# Recognition of an aromatic surface on a MerR-family regulator

A tryptophan, set in a helix near a methionine, is the landmark of this site on a bacterial helix-turn-helix transcriptional regulator of the MerR family. With a second tryptophan and two phenylalanines, it forms a hydrophobic surface bordered by alanines and charged residues. The binder is a helical miniprotein of 63 residues. All structures here are computed models, so every effect on binding is a prediction and not a measurement.

Target sequence: MFRVTELARIFGLSRSTLLYYDRIGLLTPSGRSEAGYRLYSQSNRDRLSTICSFRQAGLSIEDIQRVLAKEEDSNAAILNRRMRELSEEIRTLQVQQHLLGKMLQVQSQAELPVTIDKEAWVEMLRAAGMDEAAMNRWHTEFERRAPEAHHQFLLSLGISEEETLAIRKWSVEGSDGKATASHADFADDRI

Starting binder: SDEGARRRLARKLRIIIERLYRVLKGAGTVDEARPVMRSLAEGWSPRARRMFLRLRDAFLAAQ

Backbone model:
Amino acid sequence: MFRVTELARIFGLSRSTLLYYDRIGLLTPSGRSEAGYRLYSQSNRDRLSTICSFRQAGLSIEDIQRVLAKEEDSNAAILNRRMRELSEEIRTLQVQQHLLGKMLQVQSQAELPVTIDKEAWVEMLRAAGMDEAAMNRWHTEFERRAPEAHHQFLLSLGISEEETLAIRKWSVEGSDGKATASHADFADDRI
Amino acid sequence: SDEGARRRLARKLRIIIERLYRVLKGAGTVDEARPVMRSLAEGWSPRARRMFLRLRDAFLAAQ
């Protein structure tokens, strides 16, 4: 049997947290001592371990109560919802990381030569033997291998942020060279 | 002349290599510069690709 302070120490929790869990019915002691102190069994300790695991995964107390109160049917639904929330959060953080990477690369590129613009770049690729299909594949491969470098490369040619993002989106979607009806605009602006 | 055109192409290829290196370095992927540049040259004429890869190797060795 464990006292509240002892159980809290084992799990790195405050005494107040365990008293709150008792108050809301999430973790109720198995008994009380002669002096009236809460006594927790090994079964209580195992339940607390489970509660802590769900908290570490980011489940709310309300969701933990539902999972522990229901035997089979709600656990998968609650866990799947949490997985979807995490996936959306990861996507948001990845966008933020890409934006910071762009800001850092723009600083680096302030030192790059500005003698090559969009027209000079297209001329160079043609001199290297690329036709339009090969130029499209070049952008797709650059985006696949080094997306942040591809972004900074396009900016370094004097291409706007909006056009850069459009080229990059097309580079991902048009991997086999298939183009939408709006590709006439991209063809005029391709590098 | 043929020699003049080759020199102009080589100068342009050196500019491309330097810029690619700088954006890869700024992205923190400079260790990938050699294979990325090889991959990016796959659609080029054989002559331009050979010249580009030789110029790439000389540039990277000097870094």

In the starting design, binder helix 1 places Ile16 against the target's Trp121 and Met124, Leu20 against Phe142 and Phe153, and Leu24 against Ala149. Helix 2 brings Val36 to the target's Arg145 and Leu40 to Trp138, while Trp44, in the following loop, rests on Ala128 and Met130. Throughout, residues numbered above 100 belong to the target.

Each variant is made from, and compared with, the template, meaning the best design so far. The starting design is the first template.

## 1. V36K

V36K, in helix 2, is predicted to diminish binding sharply. Val36 lies against the target's Arg145, whereas the lysine variant has no reliable modelled placement. Repulsion between two positive side chains is a plausible cause.

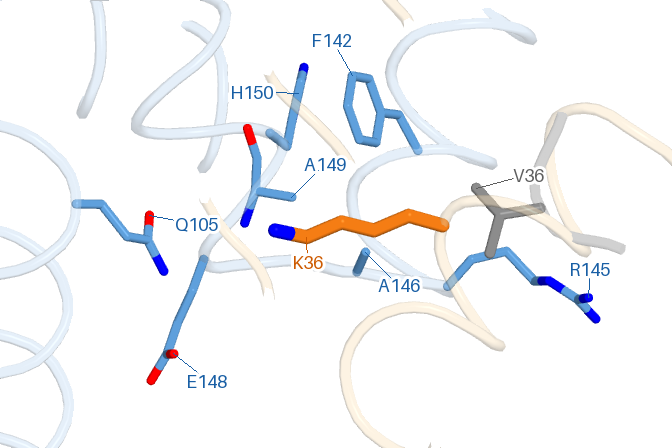
V36K is overlaid on the template's pose, with the old side chain gray, the new one orange, and target residues including Phe142, Arg145 and Ala146 blue. Only one of the repeated predictions is pictured each time, with dashes for its possible hydrogen bonds; a bond that most other predictions lack is treated as absent in the text.

## 2. I16N

With I16N, in helix 1, predicted binding is greatly reduced. Ile16 meets the target's Trp121 and Met124, and no convincing complex emerges with asparagine. The two side chains are similar in size, but an amide probably gives up its hydrogen bonds to water without finding replacements on this nonpolar patch.

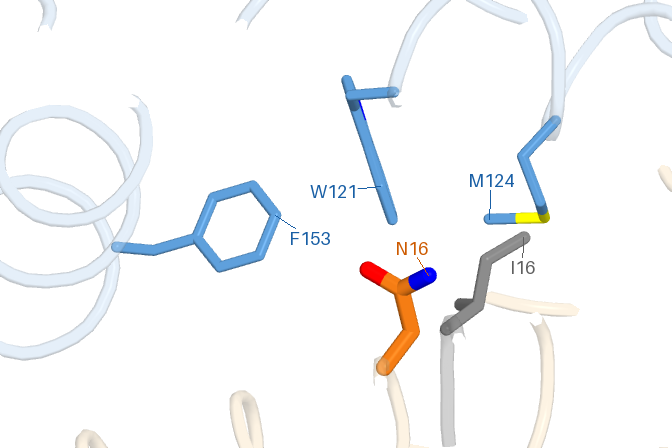
I16N is shown with the target's Trp121, Met124 and Phe153.

## 3. I16P

I16P brings a large drop in predicted binding. The isoleucine facing Trp121 and Met124 is again removed, and the binder's position becomes uncertain. Proline lacks the backbone NH needed for helical hydrogen bonding, so it may also distort helix 1.

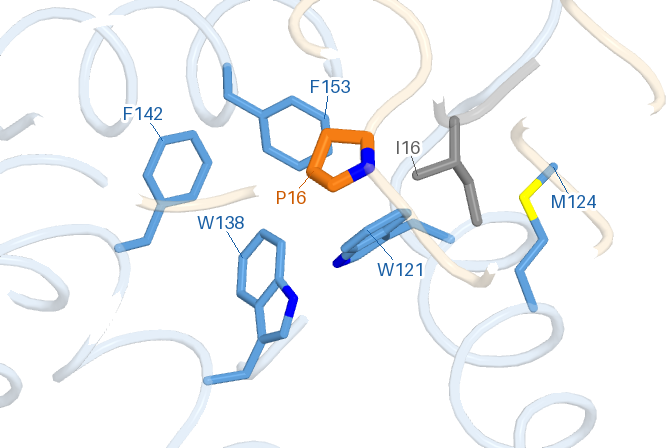
I16P is overlaid on the template's pose near the target's Trp121, Met124 and Phe153.

## 4. R19T, L20I and G26Y

Together, the helix 1 substitutions R19T, L20I and G26Y strongly reduce predicted binding. In the template, Arg19 hydrogen-bonds to the target backbone at Pro113 and Ile116, Leu20 meets Phe142 and Phe153, and Gly26 has no persistent partner. The variant cannot be placed with confidence. Threonine's short reach or isoleucine's different branching could be responsible, but the effects are not separable.

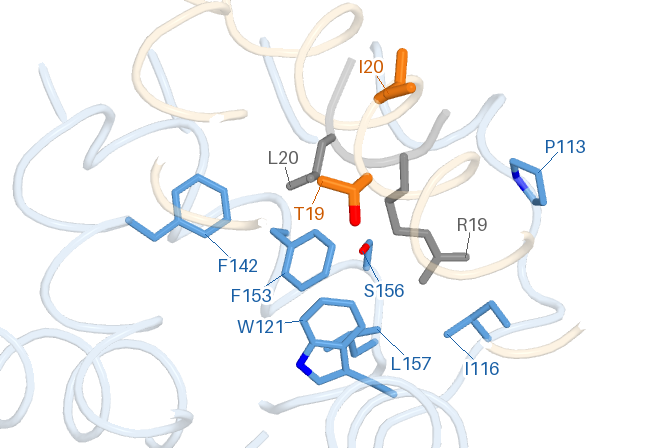
R19T and L20I are overlaid on the template's pose, with the target's Pro113, Ile116, Phe142 and Phe153.

## 5. L40S

Predicted binding falls steeply with L40S, in helix 2. Leu40 sits against the target's Trp138, Glu141 and Phe142, and its backbone hydrogen-bonds to Trp138. Serine has the same backbone yet yields no well-defined complex, which suggests that the nonpolar side chain matters.

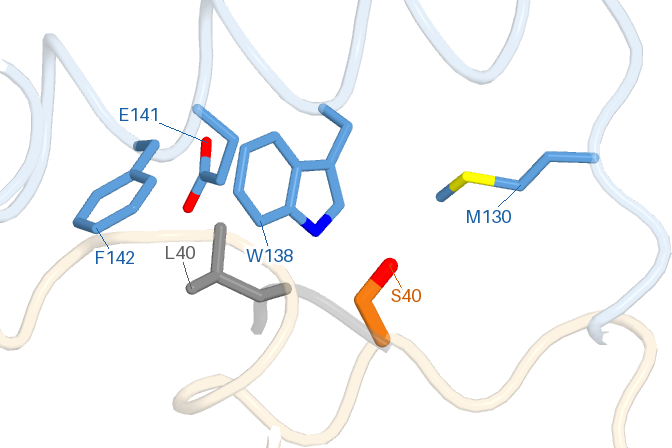
L40S is overlaid on the template's pose beside the target's Met130, Trp138, Glu141 and Phe142.

## 6. R19V, P35Y and L40Y

The combination of R19V, P35Y and L40Y is predicted to diminish binding severely. Valine cannot make Arg19's hydrogen bonds to the target backbone. In helix 2, tyrosines replace Pro35, which only grazes Arg145, and Leu40, where a ring might crowd Trp138. The modelled arrangement is too uncertain to single out a cause.

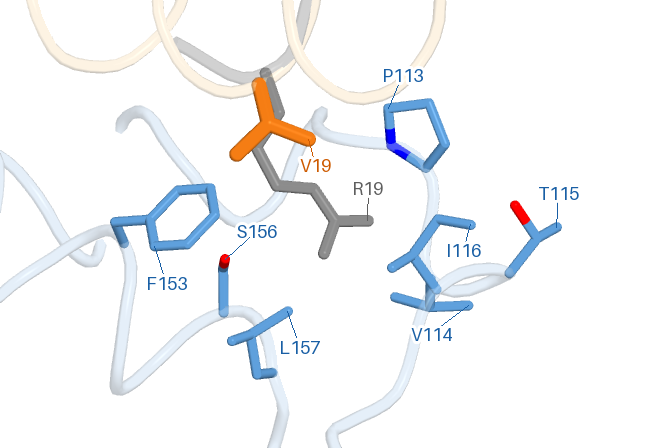
R19V is overlaid on the template's pose near the target's Pro113, Ile116 and Phe153.

## 7. I15V, V36Q and L40M

I15V, V36Q and L40M leave predicted binding essentially unchanged, and the template stays. In helix 1, Val15 contacts the target's Val114 and Ile116, where Ile15 was marginal. Gln36 hydrogen-bonds to Trp138 and Arg145, and Met40 keeps Trp138 while trading Glu141 and Phe142 for Trp121 and Leu125. The binder's Ser39 no longer leans on Glu141.

In this combination, a neutral amide at 36 and a flexible nonpolar chain at 40 appear acceptable, although the new hydrogen bonds bring no net gain.

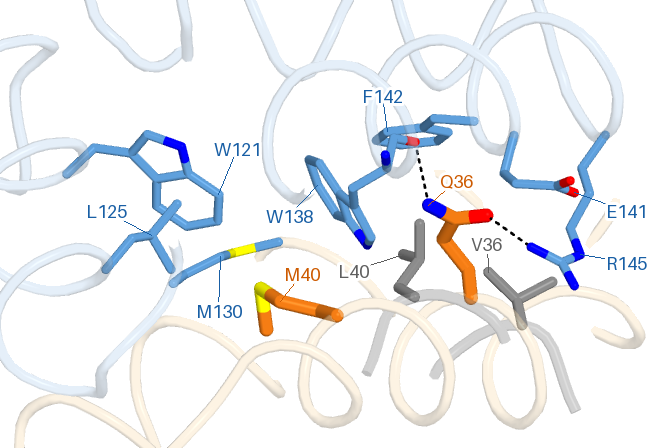
L40M and V36Q are shown with target residues including Trp121, Leu125, Trp138 and Arg145.

## 8. L24Y

L24Y, in helix 1, greatly reduces predicted binding. Tyrosine keeps leucine's contact with the target's Ala149 and adds Phe142 and Ala146. Elsewhere, the binder's Glu32 gains a salt bridge to Arg145, while Ser39 loses its hydrogen bond to Glu141 and Leu40 leaves Phe142. These contacts do not explain so large a loss, though partial burial of the hydroxyl is one possible cost.

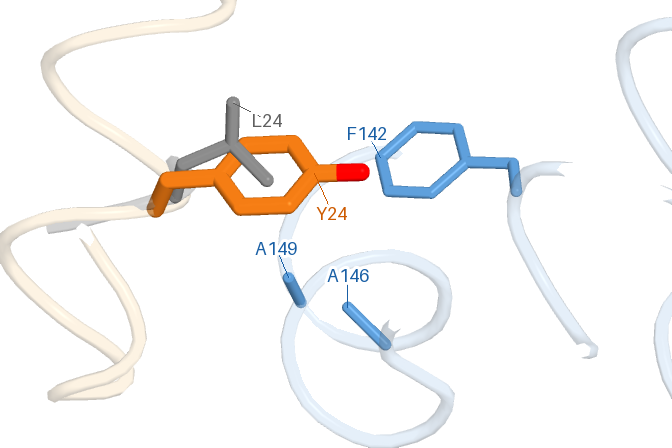
L24Y is shown with the template overlaid on the variant's pose, beside the target's Phe142, Ala146 and Ala149.

## 9. L20K

For L20K, in helix 1, predicted binding is far weaker. Leu20 lies against the target's Phe142 and Phe153, and the lysine variant finds no dependable fit. Moving a charge out of water and between these rings is likely to be costly.

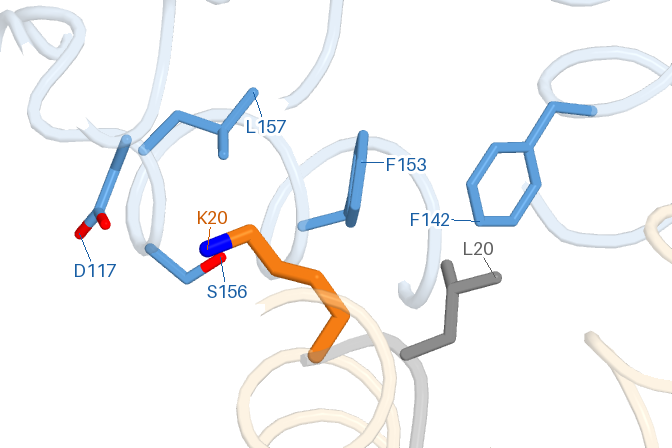
L20K is shown with target residues including Phe142, Phe153 and Leu157.

## 10. K12I, I16L and L40M

With K12I, I16L and L40M, predicted binding is about the same, so none is carried forward. In helix 1, Ile12 keeps lysine's contact with Met124 and adds the target's Ile116. Leu16 retains Trp121 but exchanges Met124 for Phe153. Met40 touches Trp121 and Trp138, and the binder's Ser39 loses its hydrogen bond to Glu141. Gains and losses may simply balance.

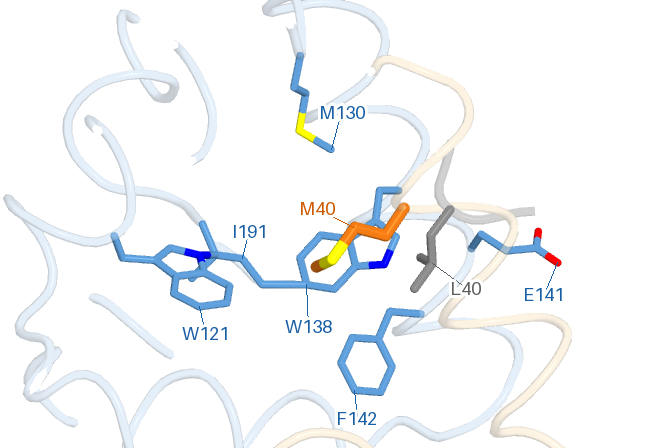
L40M is shown with target residues including Trp121, Met130 and Trp138.

## 11. I16L, R19H and L24F

I16L, R19H and L24F, all in helix 1, are predicted to boost binding greatly, and this variant becomes the template. Leu16 keeps the target's Trp121 and Met124. His19 gives up arginine's hydrogen bonds to the target backbone, lying against Ile116 and Phe153 and hydrogen-bonding to Ser156. Phe24 extends beyond Ala149 to Phe142 and Ala146. The binder's Glu32 gains a salt bridge to Arg145, while Leu20 and Leu40 part from Phe142.

Both new rings plausibly suit the aromatic surface, but this variant cannot apportion the credit. Phe24 has the same partners as Tyr24 in variant 8, which adds to the suspicion that the hydroxyl is a liability.

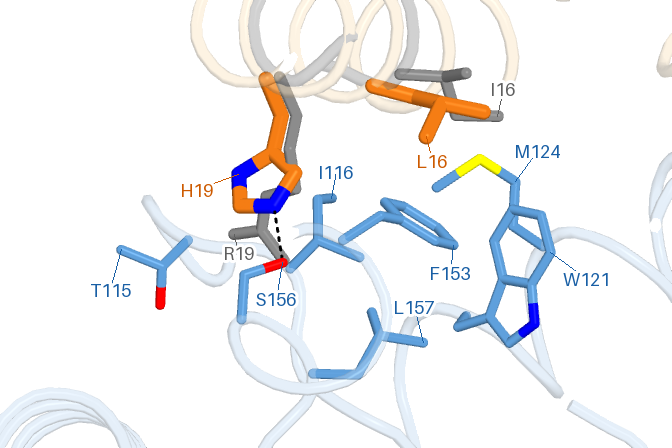
R19H and I16L are shown with target residues including Ile116, Trp121, Met124, Phe153 and Ser156.

## 12. L40R

On the new template, L40R sharply reduces predicted binding. Leu40 now rests against the target's Trp121 and Trp138, and arginine leaves the complex poorly defined. Although arginine can stack on tryptophan, the cost of burying its charge probably dominates here.

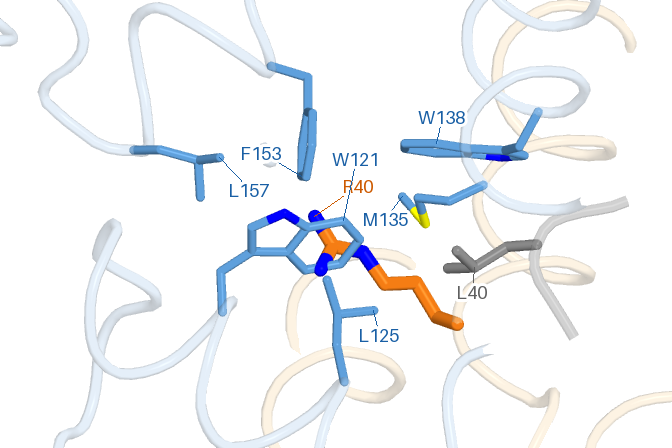
L40R is overlaid on the template's pose near the target's Trp121, Leu125 and Trp138.

## 13. V23Y, E32Y and L40W

V23Y, E32Y and L40W together cause a large loss of predicted binding. In the template, Val23 of helix 1 fits against the target's Ala149, Gln152 and Phe153, Glu32 of helix 2 pairs with Arg145, and Leu40 meets the tryptophans. No trustworthy arrangement is found for the variant. The bulky rings may overfill the interface, and tyrosine cannot keep the salt bridge.

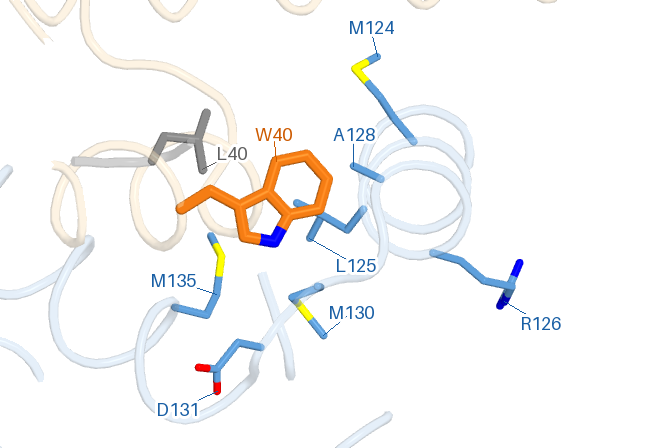
L40W is overlaid on the template's pose near the target's Met124, Leu125, Ala128 and Met130.

## 14. K12H, I15L and V23N

Predicted binding is reduced by K12H, I15L and V23N, all in helix 1. His12 preserves the contact with the target's Met124. Leu15 only brushes Val114 and Ile116, whereas Ile15 sits against Ile116, and Asn23 keeps Gln152 and Phe153 but loses Ala149. Looser nonpolar contact at 15, 23 or both is a reasonable explanation.

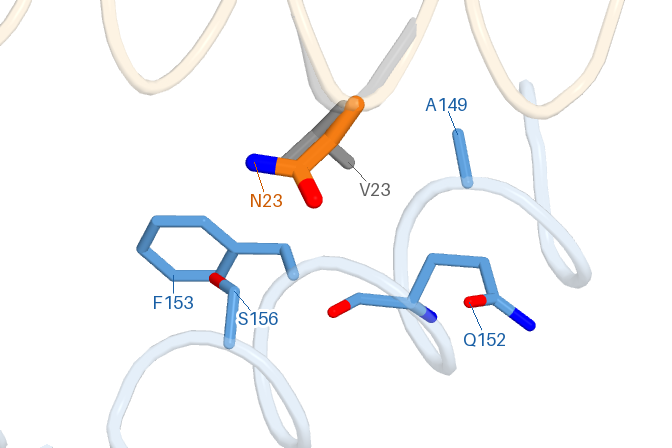
V23N is shown with the template overlaid on the variant's pose, beside the target's Ala149, Gln152, Phe153 and Ser156.

## 15. F24E

F24E is predicted to diminish binding drastically. Phe24 covers the target's Phe142, Ala146 and Ala149, and with glutamate the binder has no clear placement. None of those side chains can compensate a negative charge, which likely accounts for the loss.

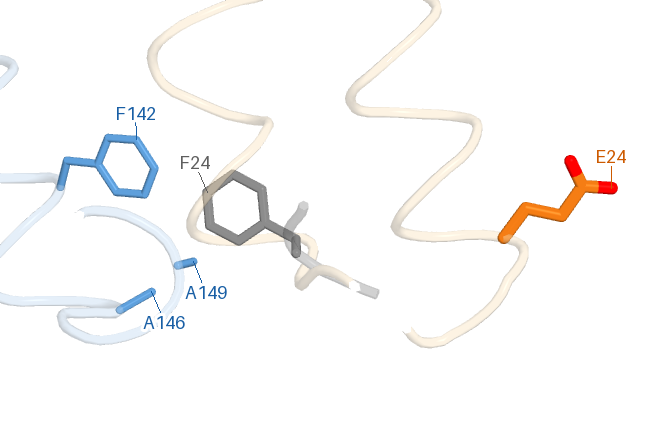
F24E is overlaid on the template's pose beside the target's Phe142, Ala146 and Ala149.

## 16. I15F

With I15F, predicted binding is much reduced. Ile15 touches the target's Ile116, but Phe15 finds no lasting partner. The binder shifts on the target, and Ala48 in helix 3 loses contact with Ala128. The ring may be unable to fit where isoleucine does, so hydrophobicity alone seems insufficient.

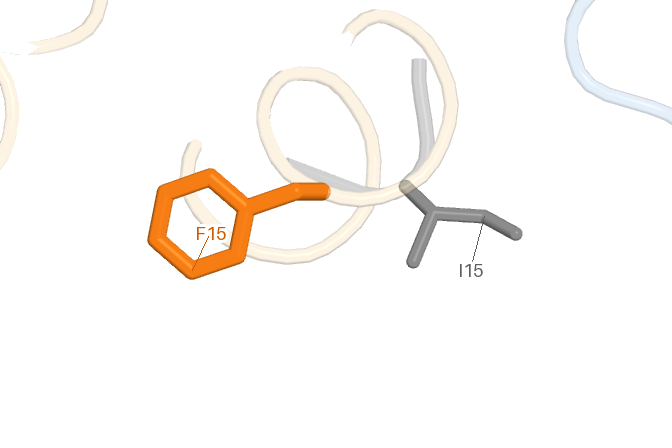
I15F is shown with the template overlaid on the variant's pose, and no target residue is near enough to be drawn.

## 17. F24V

F24V lowers predicted binding by a wide margin. Valine keeps the target's Phe142 but no longer reaches Ala146 or Ala149. Both side chains are nonpolar, so this single substitution points to the reach and shape of the phenyl ring as important.

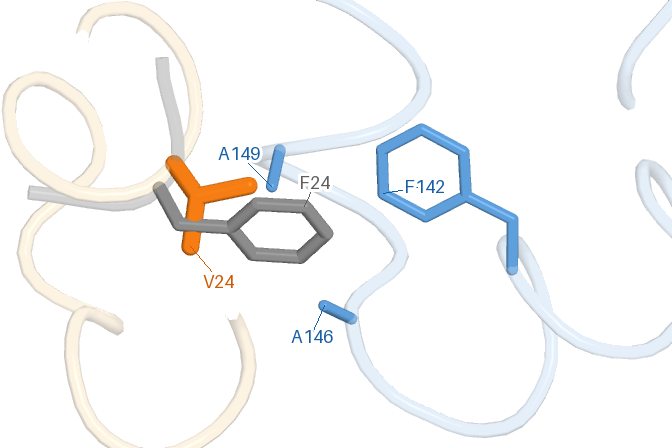
F24V is shown with the target's Phe142, Ala146 and Ala149.

## 18. L16I

Predicted binding is improved by L16I, which restores the starting residue and is carried forward. Both isomers contact the target's Trp121 and Met124, so the direct partners do not explain the gain. Elsewhere, the binder's Leu9 gains Ala128 and Ile15 gains Leu112 and Met124, while Phe24 loses Ala146, Ala27 loses Glu148 and Leu40 loses Trp121. Isoleucine's branching may seat helix 1 more favorably.

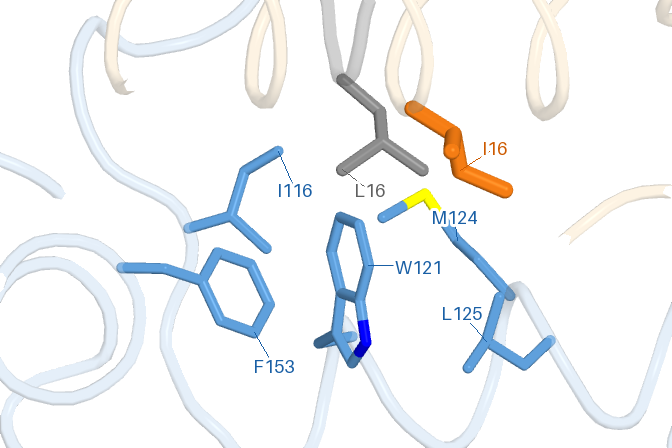
L16I is shown with the target's Ile116, Trp121, Met124, Leu125 and Phe153.

## What the target asks of a binder

Variant 18 is the best design overall. It differs from the start only by R19H and L24F, its predicted binding is greatly improved, and its interface is modelled with confidence.

Final binder: SDEGARRRLARKLRIIIEHLYRVFKGAGTVDEARPVMRSLAEGWSPRARRMFLRLRDAFLAAQ

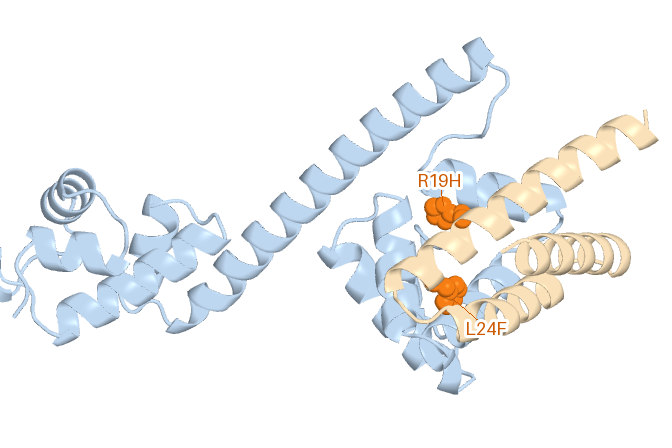
The final complex is shown with the target pale blue, the binder pale orange, and the side chains changed by R19H and L24F as orange spheres.

The predictions favor a closely fitted nonpolar face on helix 1. At 16, against the target's Trp121 and Met124, isoleucine is preferred and leucine is workable. Leu20 meets Trp121, Trp138 and Phe153, with Ile15 and Val23 extending the face. At 24, phenylalanine spans Phe142 and Ala149, whereas valine, tyrosine and glutamate all fare poorly. His19 offers a compact ring and a hydrogen bond to Ser156, though its contribution is never isolated from that of Phe24.

On helix 2, the predictions favor a medium-sized nonpolar side chain at 40, beside the target's Trp138: leucine, or methionine in the combinations tried. Position 36, next to Arg145, suits an uncharged residue such as valine or, in combination, glutamine. The binder's Trp44 completes the modelled interface at Leu125, Ala128 and Met130, but is never varied.

They disfavor charge at 20, 24 and 40, lysine at 36, asparagine or proline at 16, serine at 40 and phenylalanine at 15. Large aromatic residues at 23 and 40 are also suspect, although that evidence comes only from combined substitutions.